# Editing a minibinder against stage V sporulation protein G

The starting design is an 87-residue minibinder that lays its strands and loops against stage V sporulation protein G from Planctomycetota, possibly just one domain of that protein.

Target sequence: MQISEVRVKLVNNKDDRLKAFCSMTLDKEFVIRDIKIIEGIGGHFVAMPSRKMSDHCQKCSGKNHLRAKYCNNCGNLLSENRAKKDAKGRMKLHADVAHPINAECRQRIQDFIVAAFEEEIEKSKLPGYKPVEMDEPDDYIPEAV

Starting binder: GMTFAEVLKEIASRLKNNQAVEVNITLAGSDEPTEYEIFVQDGELYVFDLEAVGGSSEYEYDLDDEDFEELDSLDVIAVELLAVDAQ

Predicted starting complex, target first:
């Protein structure tokens, strides 16, 4: 797997720890979008795109986020402790849409994306800078599939 | 002892908006600590597992949620503060 392109859209709010959204193209053939670049105390790091997990109400089958206490459709009291646990035993309330499966890959992705972010920051200091445009979500590529 | 959610709530109560900490937290059943970046922004608690491989690397909690402490009852056996934003 080769990272063939990273596109970085800078966030303008200087007080936010979310500094950019980016997309990563693999082997010139596959794109992962909505990757976040976060400012940490020790430097910038990458968060993979994620979604809030849901389940179905026992009474009406309505979809509810795992943190919901009452069904948003029928008001039924939902059971406690509906979230699954992750590998470290923590309650899994979000799932990464895409993620690396080993530490070497994780580090390579993060290093490449952070370097692209730093380059974009330097570009943003030049006269006539035009921010990168990110594609809108396509109706044919549903977020939760 | 404290649960993971209780530790997170305690940390959150001490942070200003957009202030971050780096912390090692050792969970029950684990031999090793995990490093987290944690900050509060606009009433939400953001928790990033800086070591995550394969799975969830981000957790988001609504600090106004009265059920927050019930969301993660896994026991914590150690907490080590590594860094906090300096003034």

Binder F39, F48 and L50 cover a hydrophobic patch made of target I38, F45 and A47. Binder F4, L27, Y36, D49 and Y59 gather around target R90, in a lysine- and arginine-rich loop, while binder E58 forms a salt bridge with target K36.

All structures and outcomes here are computed predictions, untested by experiment. Each mutant carries edits to the incumbent, the best binder so far, and is compared with it.

## L27->F and D72->G

What happens with phenylalanine in the first strand and glycine in a loop? Predicted affinity decreases, so the starting design stays. Binder L27 rests against target R90, which the bulkier phenylalanine only grazes. Glycine gives up the packing and backbone hydrogen bond that binder D72 makes with target M91. Either edit could be responsible.

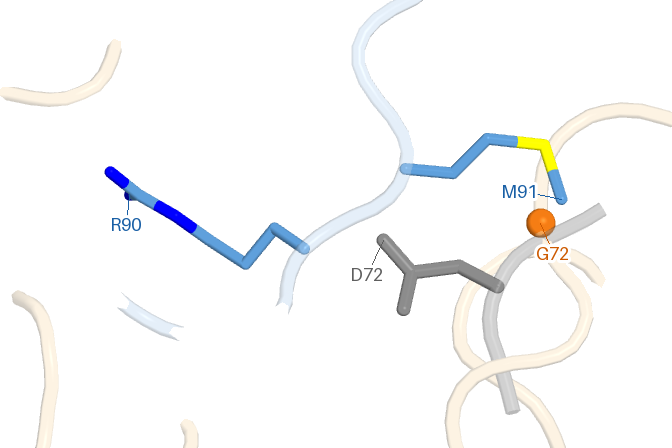
D72->G near target R90 and M91, with the old side chain in gray, the new in orange and target residues in blue. Only one of the repeated predictions is pictured each time, with dashes for its possible hydrogen bonds; the text follows the consensus of the predictions, so the two can differ.

## F4->E and L71->E

How do two glutamates fare in place of hydrophobic residues? The mutant underperforms in silico and is dropped. In the binder's helix, E4 still lies against target R90. Loop residue 71 trades packing against target R67 and M91 for a salt bridge with R67. Complementary charge may not repay the cost of stripping water from these carboxylates.

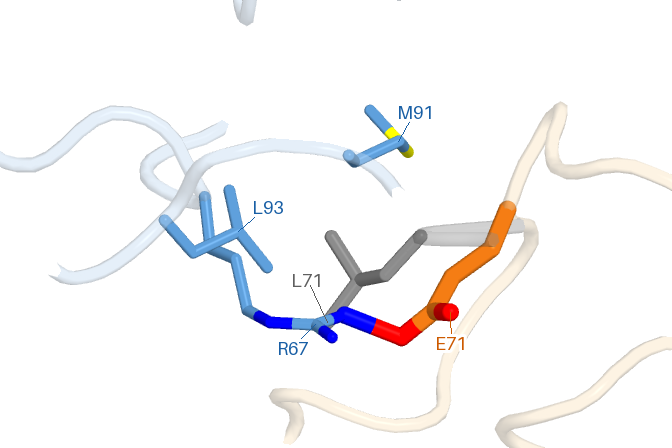
L71->E with target R67, M91 and L93.

## G54->K and L74->F

What comes of enlarging two loop residues? The pair is predicted to be harmful. Binder G54 brushes target H99 and P100, whereas lysine finds no lasting partner. Binder F74 keeps the leucine's contact with target G89 but loses R90, and binder L27 loses R90 too. The added bulk seems to fit poorly, and the incumbent stands.

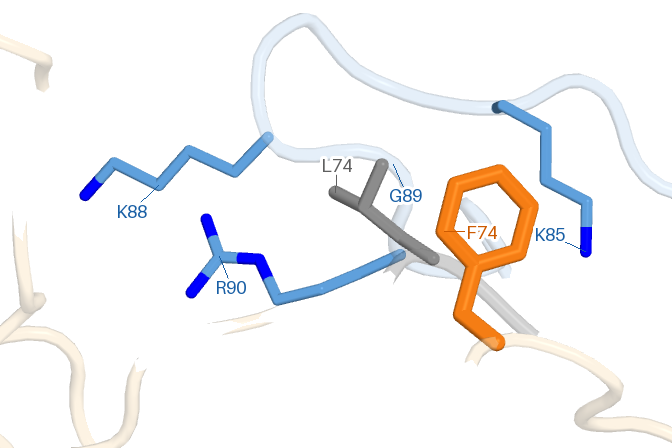
L74->F with target K85, K88, G89 and R90.

## Y59->Q and L74->A

What comes of shrinking a strand tyrosine and a loop leucine? Predicted affinity increases, and this mutant becomes the incumbent. Binder Y59 hydrogen-bonds to target D86 and R90. Glutamine instead bonds to the backbone of target L93 and H94 and lies against H94, while A74 only skims target G89.

Nearby, the backbone of binder S57 gains a hydrogen bond to target D96. Closer attachment to this target strand plausibly explains the gain, though the two edits share the credit.

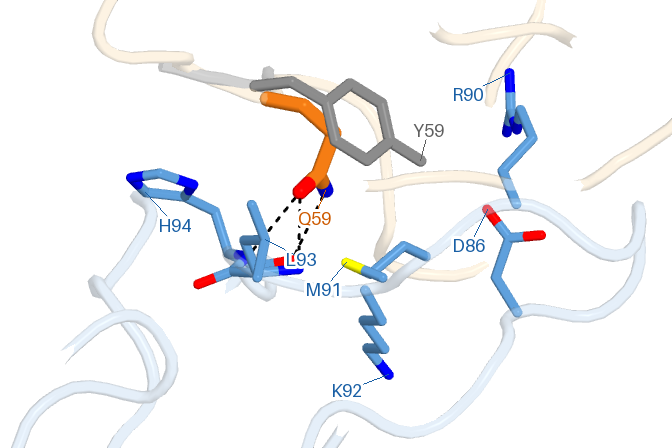
Y59->Q with target D86, R90, L93 and H94.

## V53->I and E70->M

Do two more hydrophobic loop residues help? Predicted affinity decreases sharply, and neither is kept. Isoleucine retains the valine's contacts with target I101, N102 and R106 and adds P100, while methionine loses the glutamate's faint touch on target N81 and M91. Binder G55 and S57, however, lose their hydrogen bonds to target D96. A local gain may have displaced the rest of the loop.

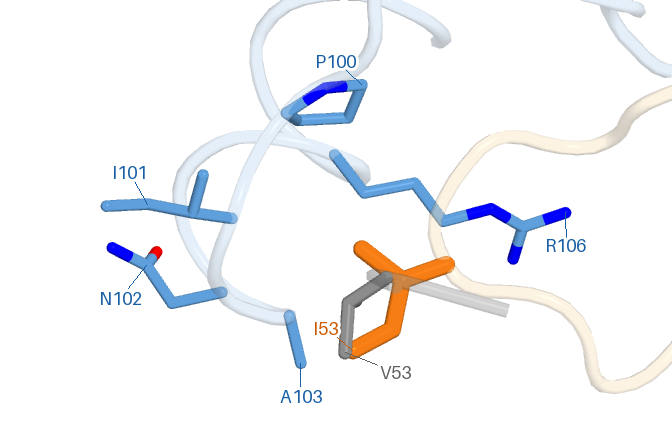
V53->I with target P100, I101, N102 and R106.

## E37->N and D67->Y

What if two acidic residues become neutral? The mutant underperforms the incumbent in silico. On the binder's second strand, E37 spans target G40 and F45 and hydrogen-bonds to the I41 backbone; the shorter asparagine reaches only F45. Binder E22 also lets go of target I41 and G42. Tyrosine at loop position 67 forfeits a salt bridge with target K69, so both edits give something up.

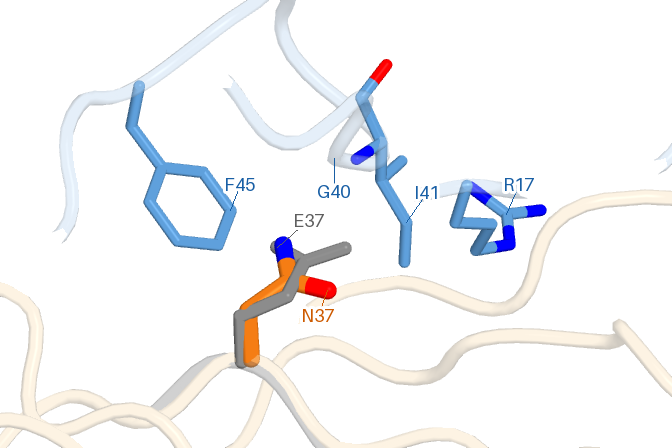
E37->N with target G40, I41 and F45.

## S56->Y and E60->T

How does a loop tyrosine combine with a strand threonine? The combination is predicted to be harmful and is set aside. Binder Y56 reaches target F45, where serine had only glancing contacts elsewhere. But T60 loses the glutamate's packing and backbone hydrogen bond with target H94, and binder G55 unpairs from target D96. The weakened strand attachment probably outweighs the aromatic contact.

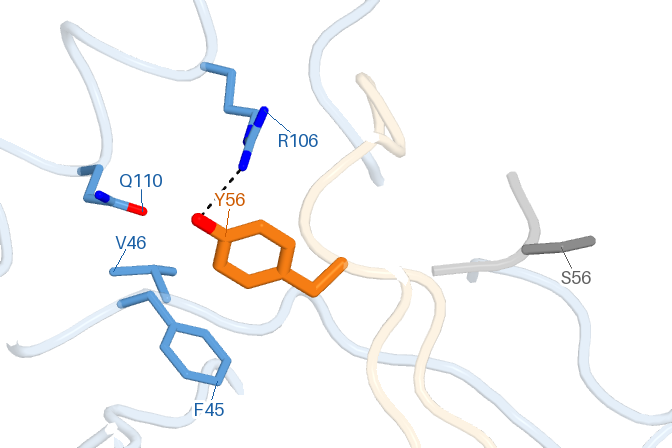
S56->Y with target F45, V46 and R106, the old binder laid onto the new pose.

## F48->Y and E60->R

What do a tyrosine and an arginine bring to neighbouring strands? The mutant outperforms the incumbent in silico and replaces it. Binder Y48 covers target I38, F45 and A47 just as phenylalanine does. R60 keeps the glutamate's hold on target H94, adds another hydrogen bond to it and forms a salt bridge with target D139. Arginine's reach and charge offer the more visible explanation, but neither edit is tested alone.

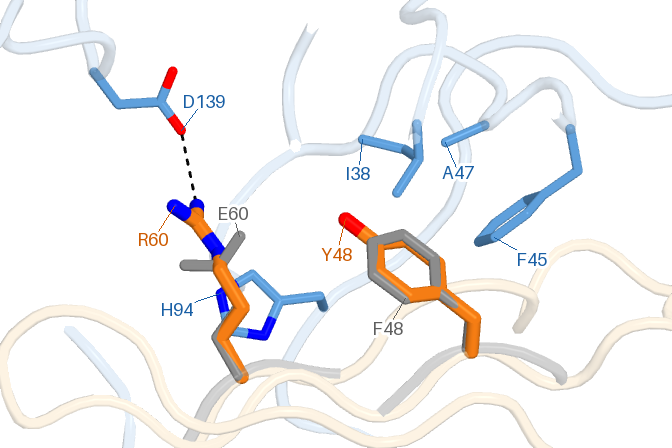
F48->Y and E60->R with target I38, F45, A47, H94 and D139.

## L50->I and E58->Y

Can a loop leucine become its isomer while a strand glutamate becomes aromatic? Predicted affinity decreases steeply, leaving the incumbent in place. Binder I50 still meets target F45 but loses the backbone hydrogen bond to R106. Y58 surrenders the salt bridge with target K36 and a hydrogen bond to target S50. It leans on target H94 instead, apparently at the expense of binder R60.

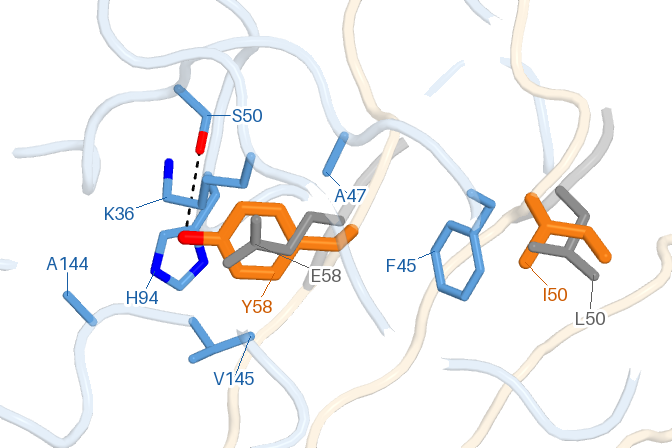
E58->Y and L50->I with target K36, F45, S50 and H94.

## Y36->N and Q41->E

How does the second strand take an asparagine and a glutamate? These edits are predicted to be very harmful and are discarded. Asparagine lacks the tyrosine's hydrogen bond to target R90. Binder Q41 hydrogen-bonds to target D16, whereas glutamate brings a negative charge up to that aspartate. Repulsion is a likely contributor, despite a new bond to the target R17 backbone.

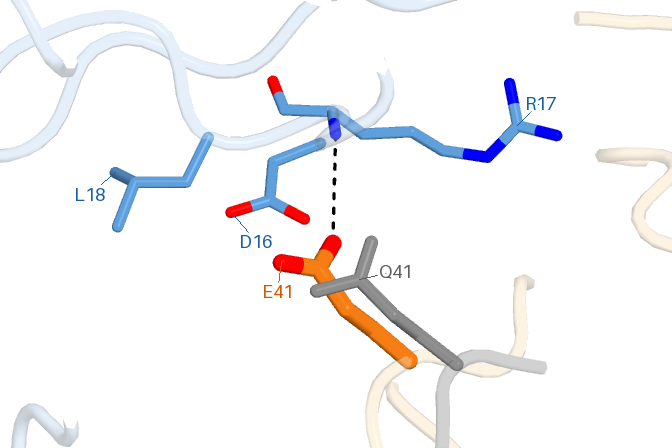
Q41->E with target D16, R17 and L18.

## F39->W and Q41->K

How does the same strand take a tryptophan and a lysine? The pair is predicted to be harmless, with no clear gain, so the incumbent stays. Binder K41 forms a salt bridge with target D16, and W39 adds target F45 to the phenylalanine's contacts with R17 and I38. Losses may offset this, as binder Y48 leaves target I38 and binder F4 leaves target R90.

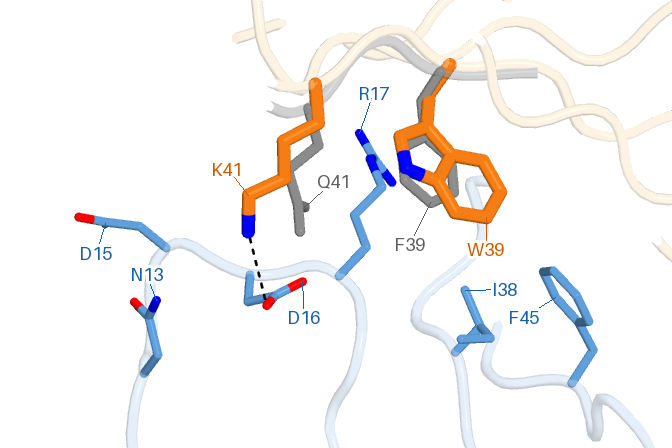
F39->W and Q41->K with target D16, R17, I38 and F45.

## A52->E and D72->N

What follows from adding an acid in one loop and removing one in another? The mutant underperforms badly in silico and is rejected. Alanine sits lightly by target P100 and R106; glutamate pairs with target K92 but also nears the like-charged D96. Binder N72 loses the aspartate's hold on target R90 and M91. The whole binder shifts, making the cause hard to locate.

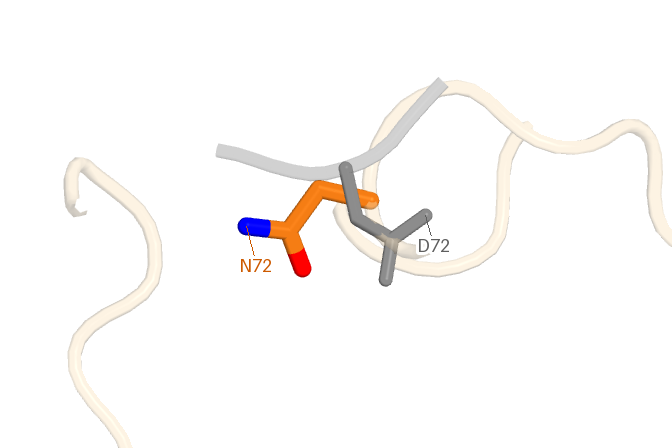
D72->N, with the old binder laid onto the new pose and no target residue close enough to draw.

## F39->L and V53->G

Is it useful to trim two hydrophobic side chains? Predicted affinity decreases, and the incumbent keeps both. On the binder's second strand, leucine still touches target R17 but no longer I38. Loop residue G53 makes a backbone hydrogen bond with target I101 yet loses the valine's packing against I101, N102 and R106. Reduced nonpolar coverage is a reasonable explanation.

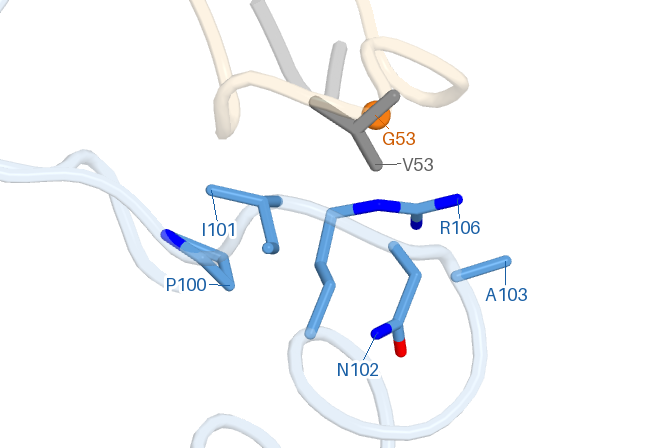
V53->G with target I101, N102 and R106.

## L71->A and V84->E

What about a loop alanine and a glutamate in the last strand? Predicted affinity is essentially unchanged, and the edits are not adopted. Binder A71 keeps target R67 but loses M91, while position 84 only grazes target I41 with either side chain. The leucine's contact with M91 therefore looks dispensable, as does the hydrogen bond from binder Y36 to target R90, which gives way to packing here.

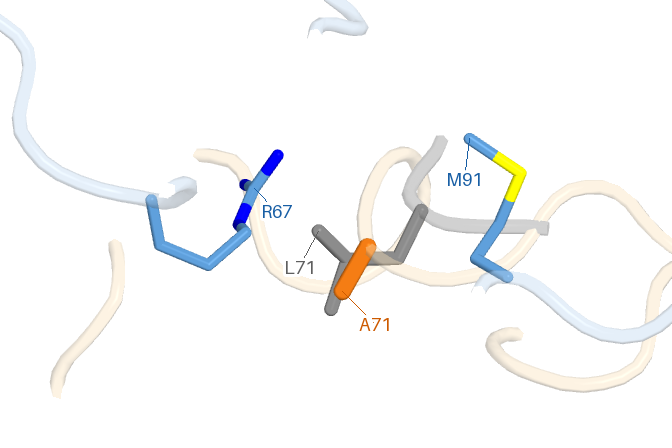
L71->A with target R67 and M91.

## E58->L and Q59->Y

What if the fourth strand regains its tyrosine, with a leucine next door? The mutant underperforms in silico and goes no further. Binder L58 cannot make the glutamate's polar contacts with target K36 and S50. Y59 loses the glutamine's bonds to the target L93 and H94 backbone, and binder S57 and R60 lose backbone hydrogen bonds too. This stretch appears to favor polar side chains.

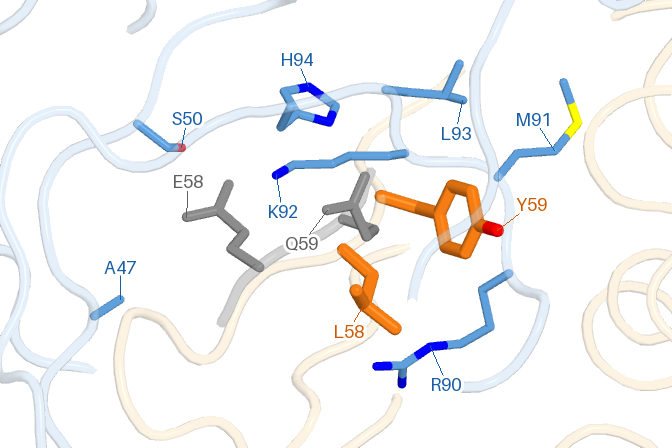
Q59->Y and E58->L with target S50, M91, L93 and H94.

## S57->N and A83->S

Do two modest polar substitutions matter? They are predicted to be harmful, so the incumbent remains. Binder S57 hydrogen-bonds to target D96, but asparagine turns to the backbone of target V46 and M48. Binder G55 also loses D96, although S56 picks it up. In the last strand, serine loosens the alanine's contact with target I41. Either disturbance could account for the decline.

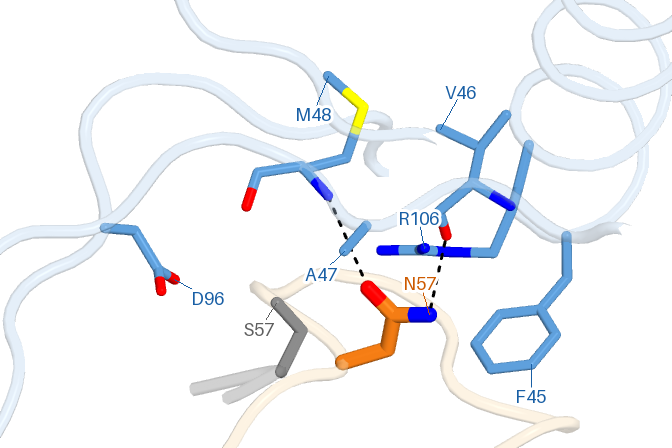
S57->N with target V46, A47, M48 and D96.

## S30->F and Y61->W

How do two large aromatic residues fare? They are predicted to be helpful, and the mutant takes over as incumbent. Binder S30 has no stable partner, whereas phenylalanine extends from that loop to target K88, whose long side chain offers nonpolar surface. On the fourth strand, W61 adds target M91 to the tyrosine's contact with L93. Binder F4 and A5 also close on M91 as binder D72 leaves it, suggesting a better hydrophobic enclosure.

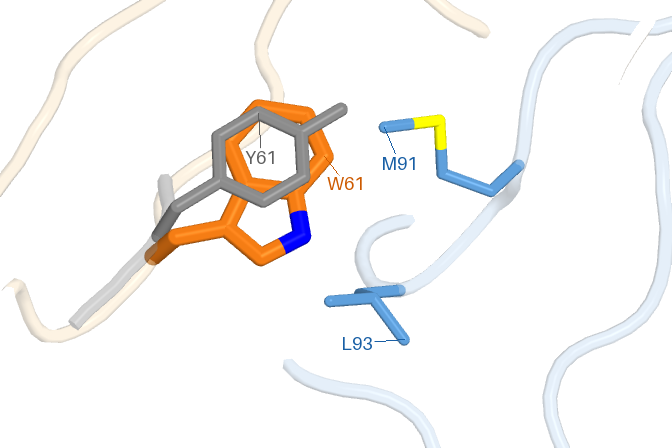
Y61->W with target M91 and L93.

## Y48->H and L50->G

What happens with histidine in the third strand and glycine just beyond it? Predicted affinity decreases drastically, and the edits are dropped. The binder can no longer be placed reliably, so no new contacts can be read. In the incumbent, Y48 and L50 together cover target I38, F45 and A47. A smaller, more polar ring and a missing side chain plausibly leave this patch exposed.

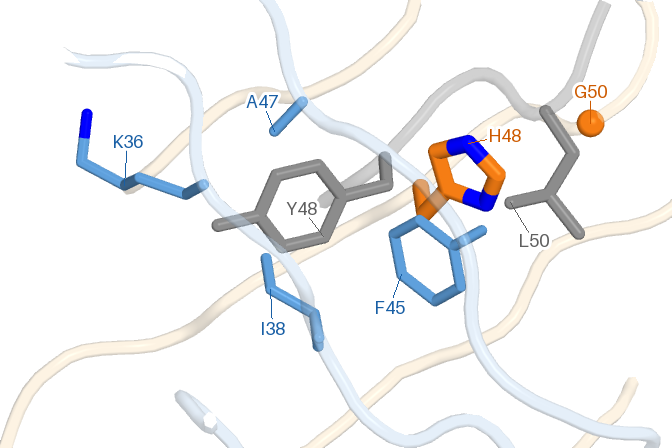
Y48->H and L50->G with target K36, I38, F45 and A47.

## What the predictions favor

The best design carries S30->F, F48->Y, Y59->Q, E60->R, Y61->W and L74->A. It far outperforms the start in silico, with a confidently predicted interface.

Final binder: GMTFAEVLKEIASRLKNNQAVEVNITLAGFDEPTEYEIFVQDGELYVYDLEAVGGSSEQRWDLDDEDFEELDSADVIAVELLAVDAQ

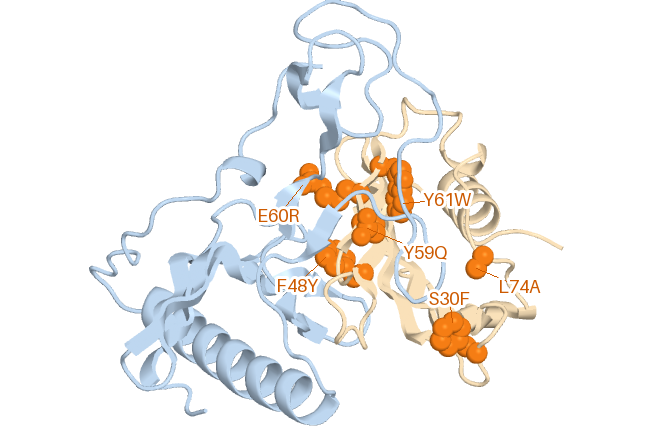
The final complex, with the target in pale blue, the binder in pale orange and side chains that differ from the start as orange spheres.

Because the edits come in pairs, preferences at single positions are inferences. The predictions favor hydrophobic cover for target I38, F45 and A47, with aromatics at binder 39 and 48 and leucine at 50. Valine suits binder 53, beside target I101, and large rings at binder 30 and 61 suit target K88, M91 and L93.

Along target L93 to D96, they favor hydrogen bonding from binder G55, S57, Q59 and R60, with binder E58 paired to target K36. The salt bridge from R60 to target D139 is absent from the final model, so its hold on H94 looks more dependable. Binder E37 appears to need its length to reach target I41.

The predictions disfavor an acid facing target D16, hydrophobic replacements for binder E58, and trimming the side chains over the hydrophobic patch. Above all, they discourage buying a new contact at the cost of the hydrogen bonds to target H94 and D96.